Client: The target is the DUF1508 domain-containing protein from a Caldilineaceae bacterium: MASRFISTFVAENGDSWRFEYDHDTGQGIVTGSDIDADERYKVIEGVANDLVMDSEEKRWLLAAWEEATGRRSEFHDEISA

The starting antibody Fv is: VH: DVQLVESGGGLVQPGGSRKLSCAASGFTFGSQSMHWVRQAPEMGLEWVAYIRKSGSKKYYGDTVKGRFTISRDNPKNTLFLQMTSLRSEDTAMYYCARRFLSLSKGNRPDNYWGQGTSVTVSS VL: NIMLTQSPSSLAVSAGERVTMSCKSTQSDLLPLLLYHNVAWYQQKPGQSPKLLIYWQTNRASGVPDRFTGSGSGTDFTLTINSVQPEDLAVYYCHQRSKPYTFGGGTKLEIK

This is the structural model for those sequences.
Amino acid sequence: MASRFISTFVAENGDSWRFEYDHDTGQGIVTGSDIDADERYKVIEGVANDLVMDSEEKRWLLAAWEEATGRRSEFHDEISA
Amino acid sequence: DVQLVESGGGLVQPGGSRKLSCAASGFTFGSQSMHWVRQAPEMGLEWVAYIRKSGSKKYYGDTVKGRFTISRDNPKNTLFLQMTSLRSEDTAMYYCARRFLSLSKGNRPDNYWGQGTSVTVSS
Amino acid sequence: NIMLTQSPSSLAVSAGERVTMSCKSTQSDLLPLLLYHNVAWYQQKPGQSPKLLIYWQTNRASGVPDRFTGSGSGTDFTLTINSVQPEDLAVYYCHQRSKPYTFGGGTKLEIK
């Protein structure tokens, strides 16, 4: 329980997003209200490569991943504005 | 018994328009993102468009951006591709496809493509 | 944009032979994704729709025989068929699932 980080976000268009990071496995997963039901997308370095996201959503996800891990993503400068 | 059936292809003059349909059955269509992919006779596969399950976000390949519009009617289990300003290089077999690779359920992505509908753009 | 270059463009072999075909990506800007590098292989037999063969570089899709093996590192990916069967006559496409979704030009496999 203490090993899991959770962050949620509501985009400008009303889509809701959830990021979970499991410290025991090092696995980050993102889900969203407007992507496939039961779909869980792997997050690596704050990026969900299999998922199309806009810049608002990408910035939230990267920030959430950096908060969960305490690390700076390799994609930080490209995504954070 | 997942089934995707494309229709609406045919012969079109350059500069013309055509709307393709993809009828879906055997799954909960409104809970799935969808794609269009095309294959020209002398070319490989080319991704054309993607749409989120609600239809709120849409994405296009560079060669069709601004000319093609993907849309969906979830109550009728139907996916659409509205094509305008057609060119000879748009001549292809057009497939609808349900989701590509995902991490869903951890390990076994499904591969569902329709049989395709042919569009020929010729004078 | 990511471009995928497949080689050879075609080859012909006898049944039972081992075949290897290559797919090279022009961009590796998504290096952290190399742990689960999102490369897939599709098989398209004559007159048929494409069929998913390999996902995440090495995983066989449902119903795919053991003779099909995917591998890769960095920007170089390979598909190997350990003992080609007559029914393996097809064009094989690699596919990168990052944005934009991109397919390679294909490798046509013929059986002598």

Consultant: Every structure and outcome here is a computed prediction, with no experiment behind it.

Client: Numbering each chain sequentially, does phenylalanine in place of heavy-chain Tyr59 sacrifice binding strength?

Consultant: No, predicted strength improves greatly. Tyrosine rests against target Val52, while phenylalanine also reaches Met53 and Asp54. Shedding the hydroxyl probably lets the ring settle more closely along this loop. This variant becomes the parent sequence.

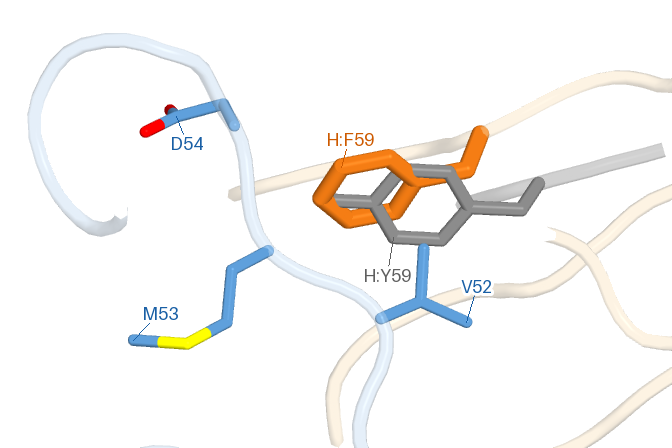
Phenylalanine (orange) in place of heavy-chain Tyr59 (gray), with target Val52, Met53 and Asp54 (blue). These views use one predicted model apiece and draw its polar contacts as dashes; the text goes by what most predictions agree on, which may be fewer bonds.

Client: How do tyrosine in place of heavy-chain Lys57 and isoleucine in place of heavy-chain Ser104 alter recognition?

Consultant: Predicted recognition worsens sharply. In the parent sequence, the lysine forms salt bridges with target Asp54 and Glu57, and the serine lies against target Asp38. The variant has no reliable bound structure, so lost charge pairing is only a possible cause.

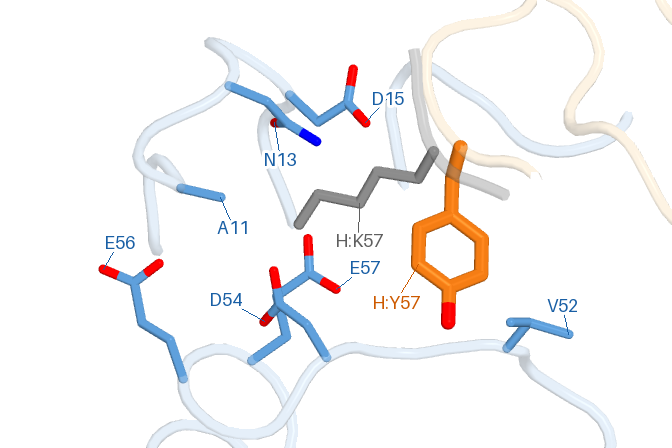
Tyrosine in place of heavy-chain Lys57, with target residues including Asp54 and Glu57.

Client: How's binding affected by leucine in place of heavy-chain Lys53 and aspartate in place of heavy-chain Gly106?

Consultant: Positively, in the prediction. Leucine keeps lysine's backbone hydrogen bond to target Asp34 and its packing against Asp34 and Ile35, and adds Asp36. Those contacts evidently need no positive charge. Neither residue at heavy-chain 106 steadily engages the target, and heavy-chain Ser56 loses a hydrogen bond to target Asn13. Both changes join the parent sequence, though their contributions can't be separated.

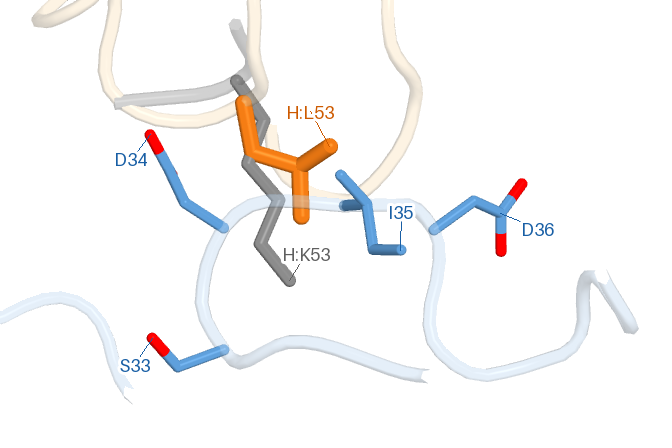
Leucine in place of heavy-chain Lys53, with target Ser33 through Asp36.

Client: Tell me if phenylalanine in place of heavy-chain Arg52, with asparagine in place of light-chain Lys99, compromises binding.

Consultant: Yes, predicted binding is badly compromised. Phenylalanine still lies against target Trp17, Asp34 and Ile35, but cannot supply arginine's hydrogen bond to the target Val52 backbone or its salt bridge to Glu57. Asparagine gives up a salt bridge to target Glu78, and heavy-chain Phe59 loses target Met53 and Asp54. The missing polar links probably matter.

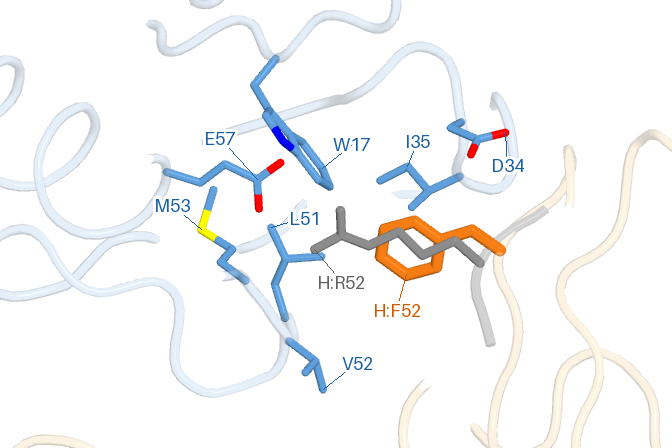
Phenylalanine in place of heavy-chain Arg52, with target residues including Trp17, Val52 and Glu57.

Client: Does aspartate in place of heavy-chain Arg99 sacrifice strength?

Consultant: Yes, a great deal of predicted strength. Arginine contacts target Asp36 and pairs with Asp38 and Glu39, whereas aspartate merely grazes target Tyr41. Reversing the charge beside this acidic loop likely turns attraction into repulsion.

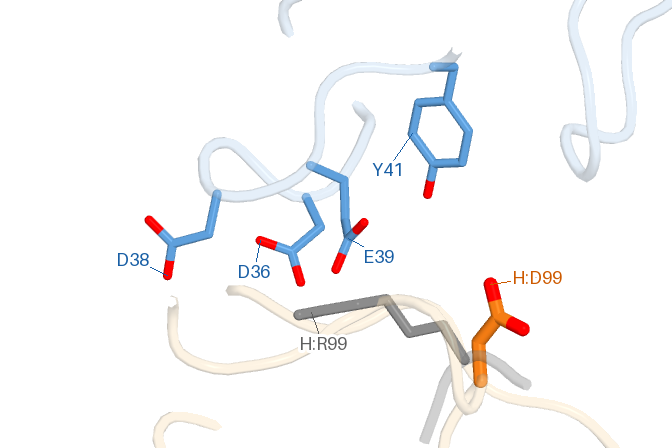
Aspartate in place of heavy-chain Arg99, with target Asp36, Asp38, Glu39 and Tyr41.

Client: How is recognition altered by lysine in place of heavy-chain Gln32 and tyrosine in place of light-chain Arg97?

Consultant: Modelled recognition improves. Lysine, like glutamine, only brushes target Asp36. Tyrosine forfeits the salt bridge to target Asp50 but stays against it, with a hydrogen bond between their backbones. Heavy-chain Phe100 gains target Glu39 and Tyr41, and the heavy-chain Leu101 backbone bonds to target Asp50. These gains may outweigh links lost from heavy-chain Lys57 to target Glu57 and from light-chain Asn38 to target Asp50. Both changes carry forward, with neither credited alone.

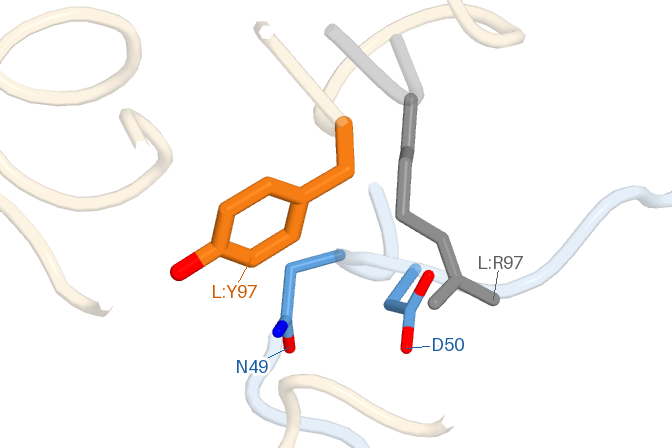
Tyrosine in place of light-chain Arg97, with target Asn49 and Asp50.

Client: How's binding affected by leucine in place of heavy-chain Lys32 and proline in place of heavy-chain Leu101?

Consultant: Negatively, as computed. Heavy-chain position 32 still just skims target Asp36. Proline, which has no amide hydrogen, loses the backbone bond to target Asp50. Heavy-chain Phe100 also lets go of target Glu39 and Tyr41, while heavy-chain Arg99 switches from target Asp50 to Asp36 and Asp38, suggesting a rearranged binding loop.

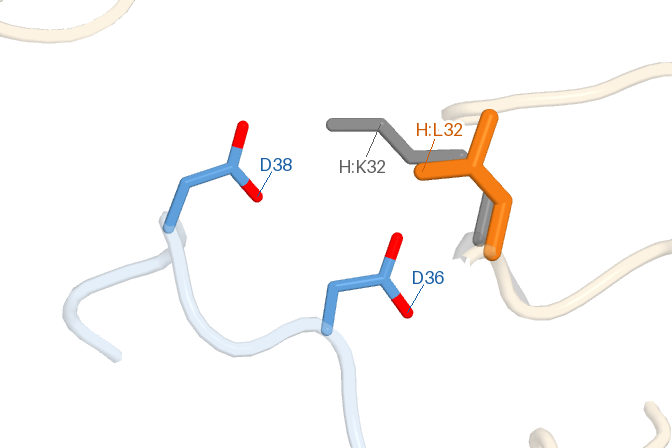
Leucine in place of heavy-chain Lys32, with target Asp36 and Asp38.

Client: Tell me if arginine in place of heavy-chain Ser31 and tyrosine in place of light-chain Leu34 compromise binding.

Consultant: No, predicted binding is intact, though no better. Arginine, like serine, hardly reaches target Asp36. Tyrosine keeps leucine's contacts with target Ile44 and Phe75 and adds Val47. The extra contact brings no clear benefit, so the parent sequence stands.

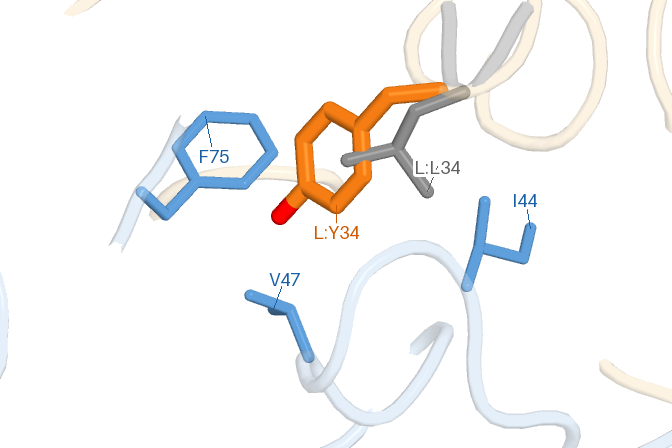
Tyrosine in place of light-chain Leu34, with target Ile44, Val47 and Phe75.

Client: Do tryptophan in place of heavy-chain Phe59 and tyrosine in place of light-chain Leu31 sacrifice strength?

Consultant: Yes, expected strength falls. Tryptophan retains target Val52, Met53 and Asp54, and tyrosine retains target Phe75. However, light-chain Leu30 loses target Phe75, and light-chain Tyr101 loses its packing on target Asp50 and its bond to that backbone. The bulkier rings may displace their neighbours.

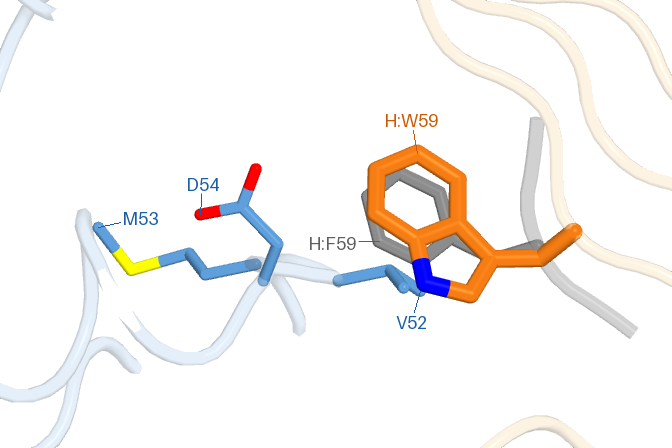
Tryptophan in place of heavy-chain Phe59, with target Val52, Met53 and Asp54.

Client: How does isoleucine in place of light-chain Leu31 alter recognition?

Consultant: Predicted recognition is essentially unchanged. Isoleucine loses leucine's contact with target Phe75, while light-chain Leu33 takes over target Ile44 and Phe75 from light-chain Leu34. This loop seems able to trade one leucine for another. The change isn't kept.

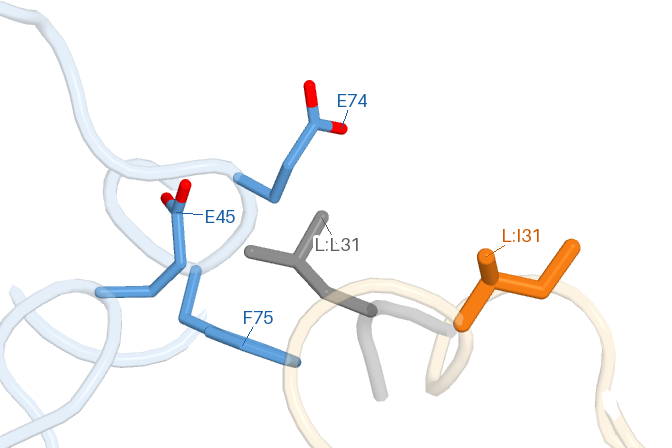
Isoleucine in place of light-chain Leu31, with target Glu45, Glu74 and Phe75.

Client: How's binding affected by glycines in place of heavy-chain Arg52 and Leu103?

Consultant: Very negatively, by prediction, and no dependable complex emerges. Glycine removes the arginine side chain that spans target Trp17, Asp34, Ile35, Val52 and Glu57. The leucine bonds to target Arg40 backbone to backbone, which glycine could also do, although its flexibility may loosen the loop.

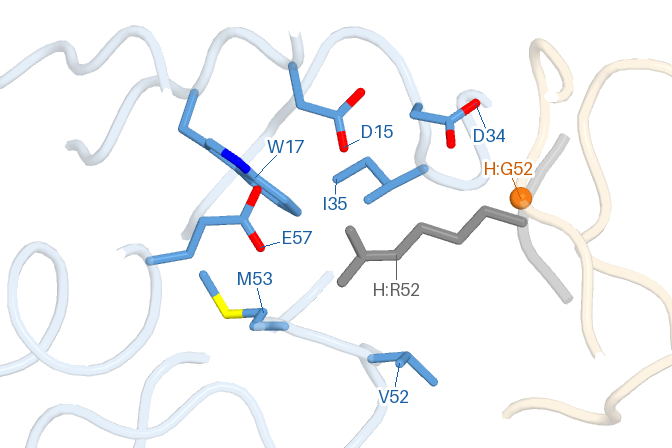
Glycine in place of heavy-chain Arg52, with target residues including Trp17, Ile35 and Glu57.

Client: Tell me if valine in place of heavy-chain Ser56 and tryptophan in place of light-chain Tyr97 compromise binding.

Consultant: Yes, modelled binding is compromised. Valine, like serine, sits at the fringe by target Asn13. Tryptophan touches target Val47 as well as Asp50, but lacks tyrosine's backbone bond to Asp50, and heavy-chain Phe100 loses target Tyr41. The larger ring may disturb the fit there.

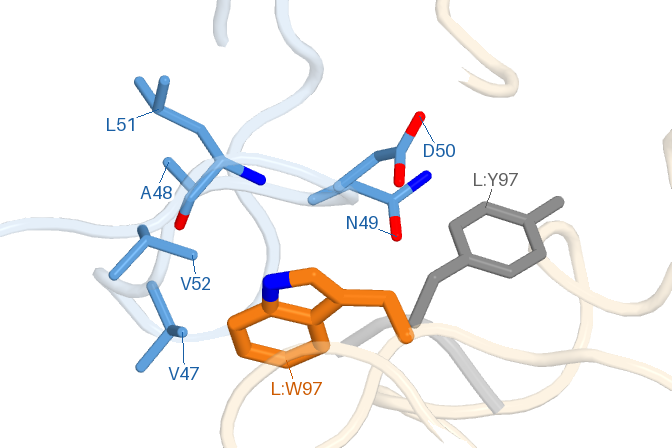
Tryptophan in place of light-chain Tyr97, with target Val47 through Val52.

Client: Do lysine in place of heavy-chain Arg52 and leucine in place of heavy-chain Phe100 sacrifice strength?

Consultant: Yes, predicted strength drops steeply, leaving no trustworthy structure to inspect. Lysine keeps the charge but lacks arginine's flat, branched tip, which seems suited to reaching both target Glu57 and the Val52 backbone. Leucine removes the ring lying against target Glu39 and Tyr41. Either change could be responsible.

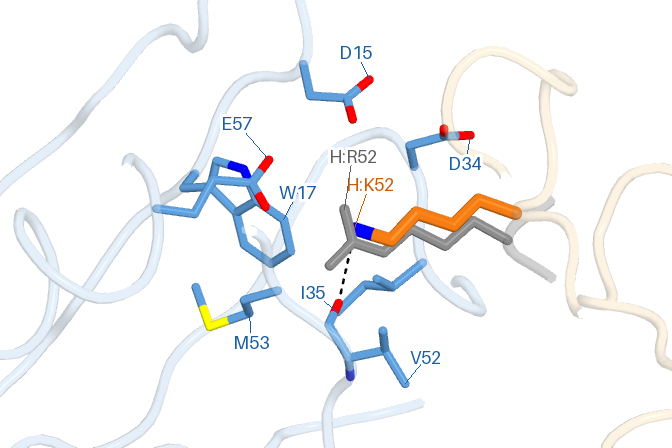
Lysine in place of heavy-chain Arg52, with target residues including Trp17, Val52 and Glu57.

Client: How do lysine in place of light-chain Leu34 and arginine in place of light-chain Tyr101 alter recognition?

Consultant: Computed recognition worsens. Lysine abandons the hydrophobic target residues Ile44 and Phe75. Arginine keeps tyrosine's bond to the target Asp50 backbone, but loses the bond to its side chain and the packing against Asp50 and Val52. Heavy-chain Phe100 and light-chain Leu30 lose contacts too. Even on this acidic target, added positive charge apparently doesn't replace a close fit.

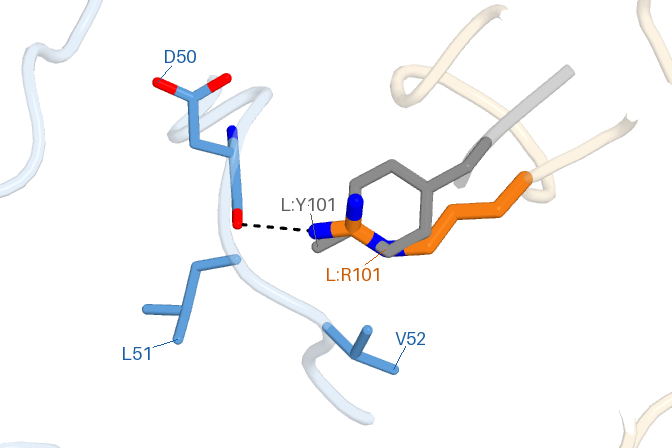
Arginine in place of light-chain Tyr101, with target Asp50, Leu51 and Val52.

Client: How's binding affected by aspartate in place of heavy-chain Ser104 and phenylalanine in place of light-chain Leu34?

Consultant: It isn't, really, in the prediction. Serine and aspartate both only graze the target around Arg40. Phenylalanine loses leucine's hold on target Ile44 and Phe75, and the contacts don't explain why that costs so little. The parent sequence stays.

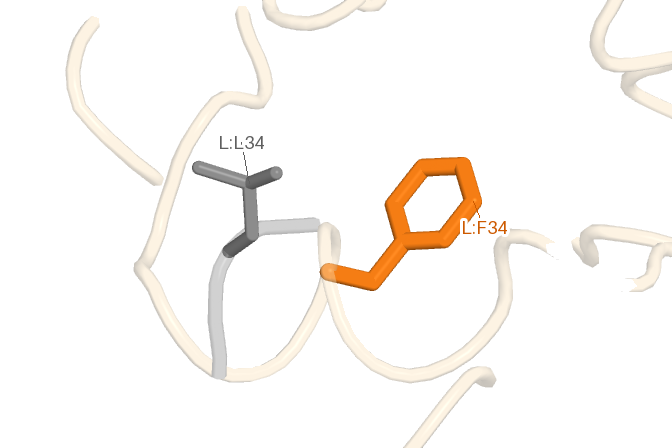
Phenylalanine in place of light-chain Leu34, with the old binder overlaid on the new pose and no target residue near enough to draw.

Client: Tell me if alanine in place of heavy-chain Arg52 compromises binding.

Consultant: Yes, predicted binding is severely compromised, and the antibody can't be placed reliably. A methyl group presumably can't reproduce arginine's packing against target Trp17, Asp34 and Ile35, and offers no polar links to Val52 or Glu57. As the only change, it shows that this arginine matters in its own right.

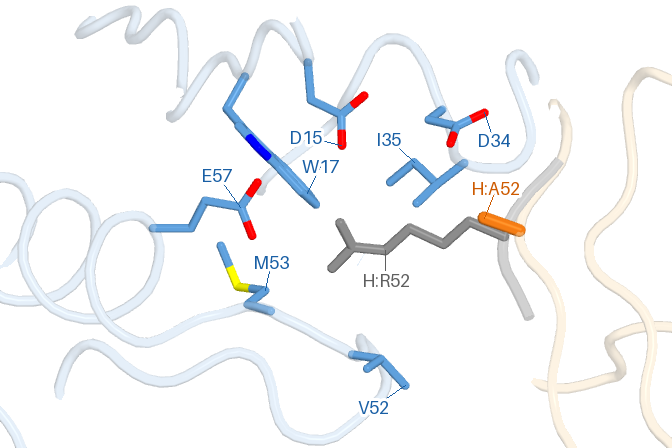
Alanine in place of heavy-chain Arg52, with target residues including Trp17, Asp34 and Glu57.

Client: Which design comes out best?

Consultant: The one carrying heavy-chain Lys32, Leu53, Phe59 and Asp106 with light-chain Tyr97. Its interface is confidently modelled, and its predicted binding is far better than the starting antibody's.

Its sequence is: VH: DVQLVESGGGLVQPGGSRKLSCAASGFTFGSKSMHWVRQAPEMGLEWVAYIRLSGSKKFYGDTVKGRFTISRDNPKNTLFLQMTSLRSEDTAMYYCARRFLSLSKDNRPDNYWGQGTSVTVSS VL: NIMLTQSPSSLAVSAGERVTMSCKSTQSDLLPLLLYHNVAWYQQKPGQSPKLLIYWQTNRASGVPDRFTGSGSGTDFTLTINSVQPEDLAVYYCHQYSKPYTFGGGTKLEIK

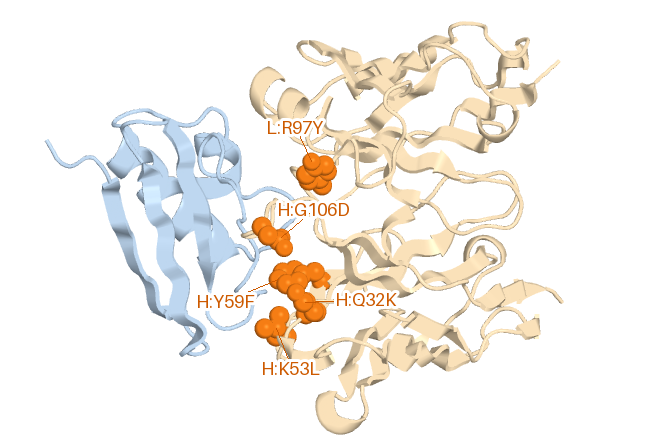
The whole final complex, with the target pale blue, the binder pale orange and side chains that differ from the start as orange spheres.

Client: What does this target want from a binder?

Consultant: The predictions favor arginine at heavy-chain 52, combining packing with polar bonds, and at heavy-chain 99, facing acidic target residues. At heavy-chain 59 they prefer phenylalanine to tyrosine against target Val52 through Asp54. Single changes support all three.

Paired changes more tentatively favor heavy-chain Lys57 beside target Asp54, heavy-chain Leu53 against target Ile35, and heavy-chain Phe100 against target Tyr41. Target Asp50 appears best held by tyrosines at light-chain 97 and 101 and the backbone of heavy-chain Leu101. Light-chain leucines cover target Ile44 and Phe75, with some room for substitution.

The predictions argue against replacing heavy-chain Arg52 or making heavy-chain 99 acidic. Less certainly, they disfavor proline at heavy-chain 101, tryptophan at heavy-chain 59 or light-chain 97, and trading well-packed light-chain residues for positive charges.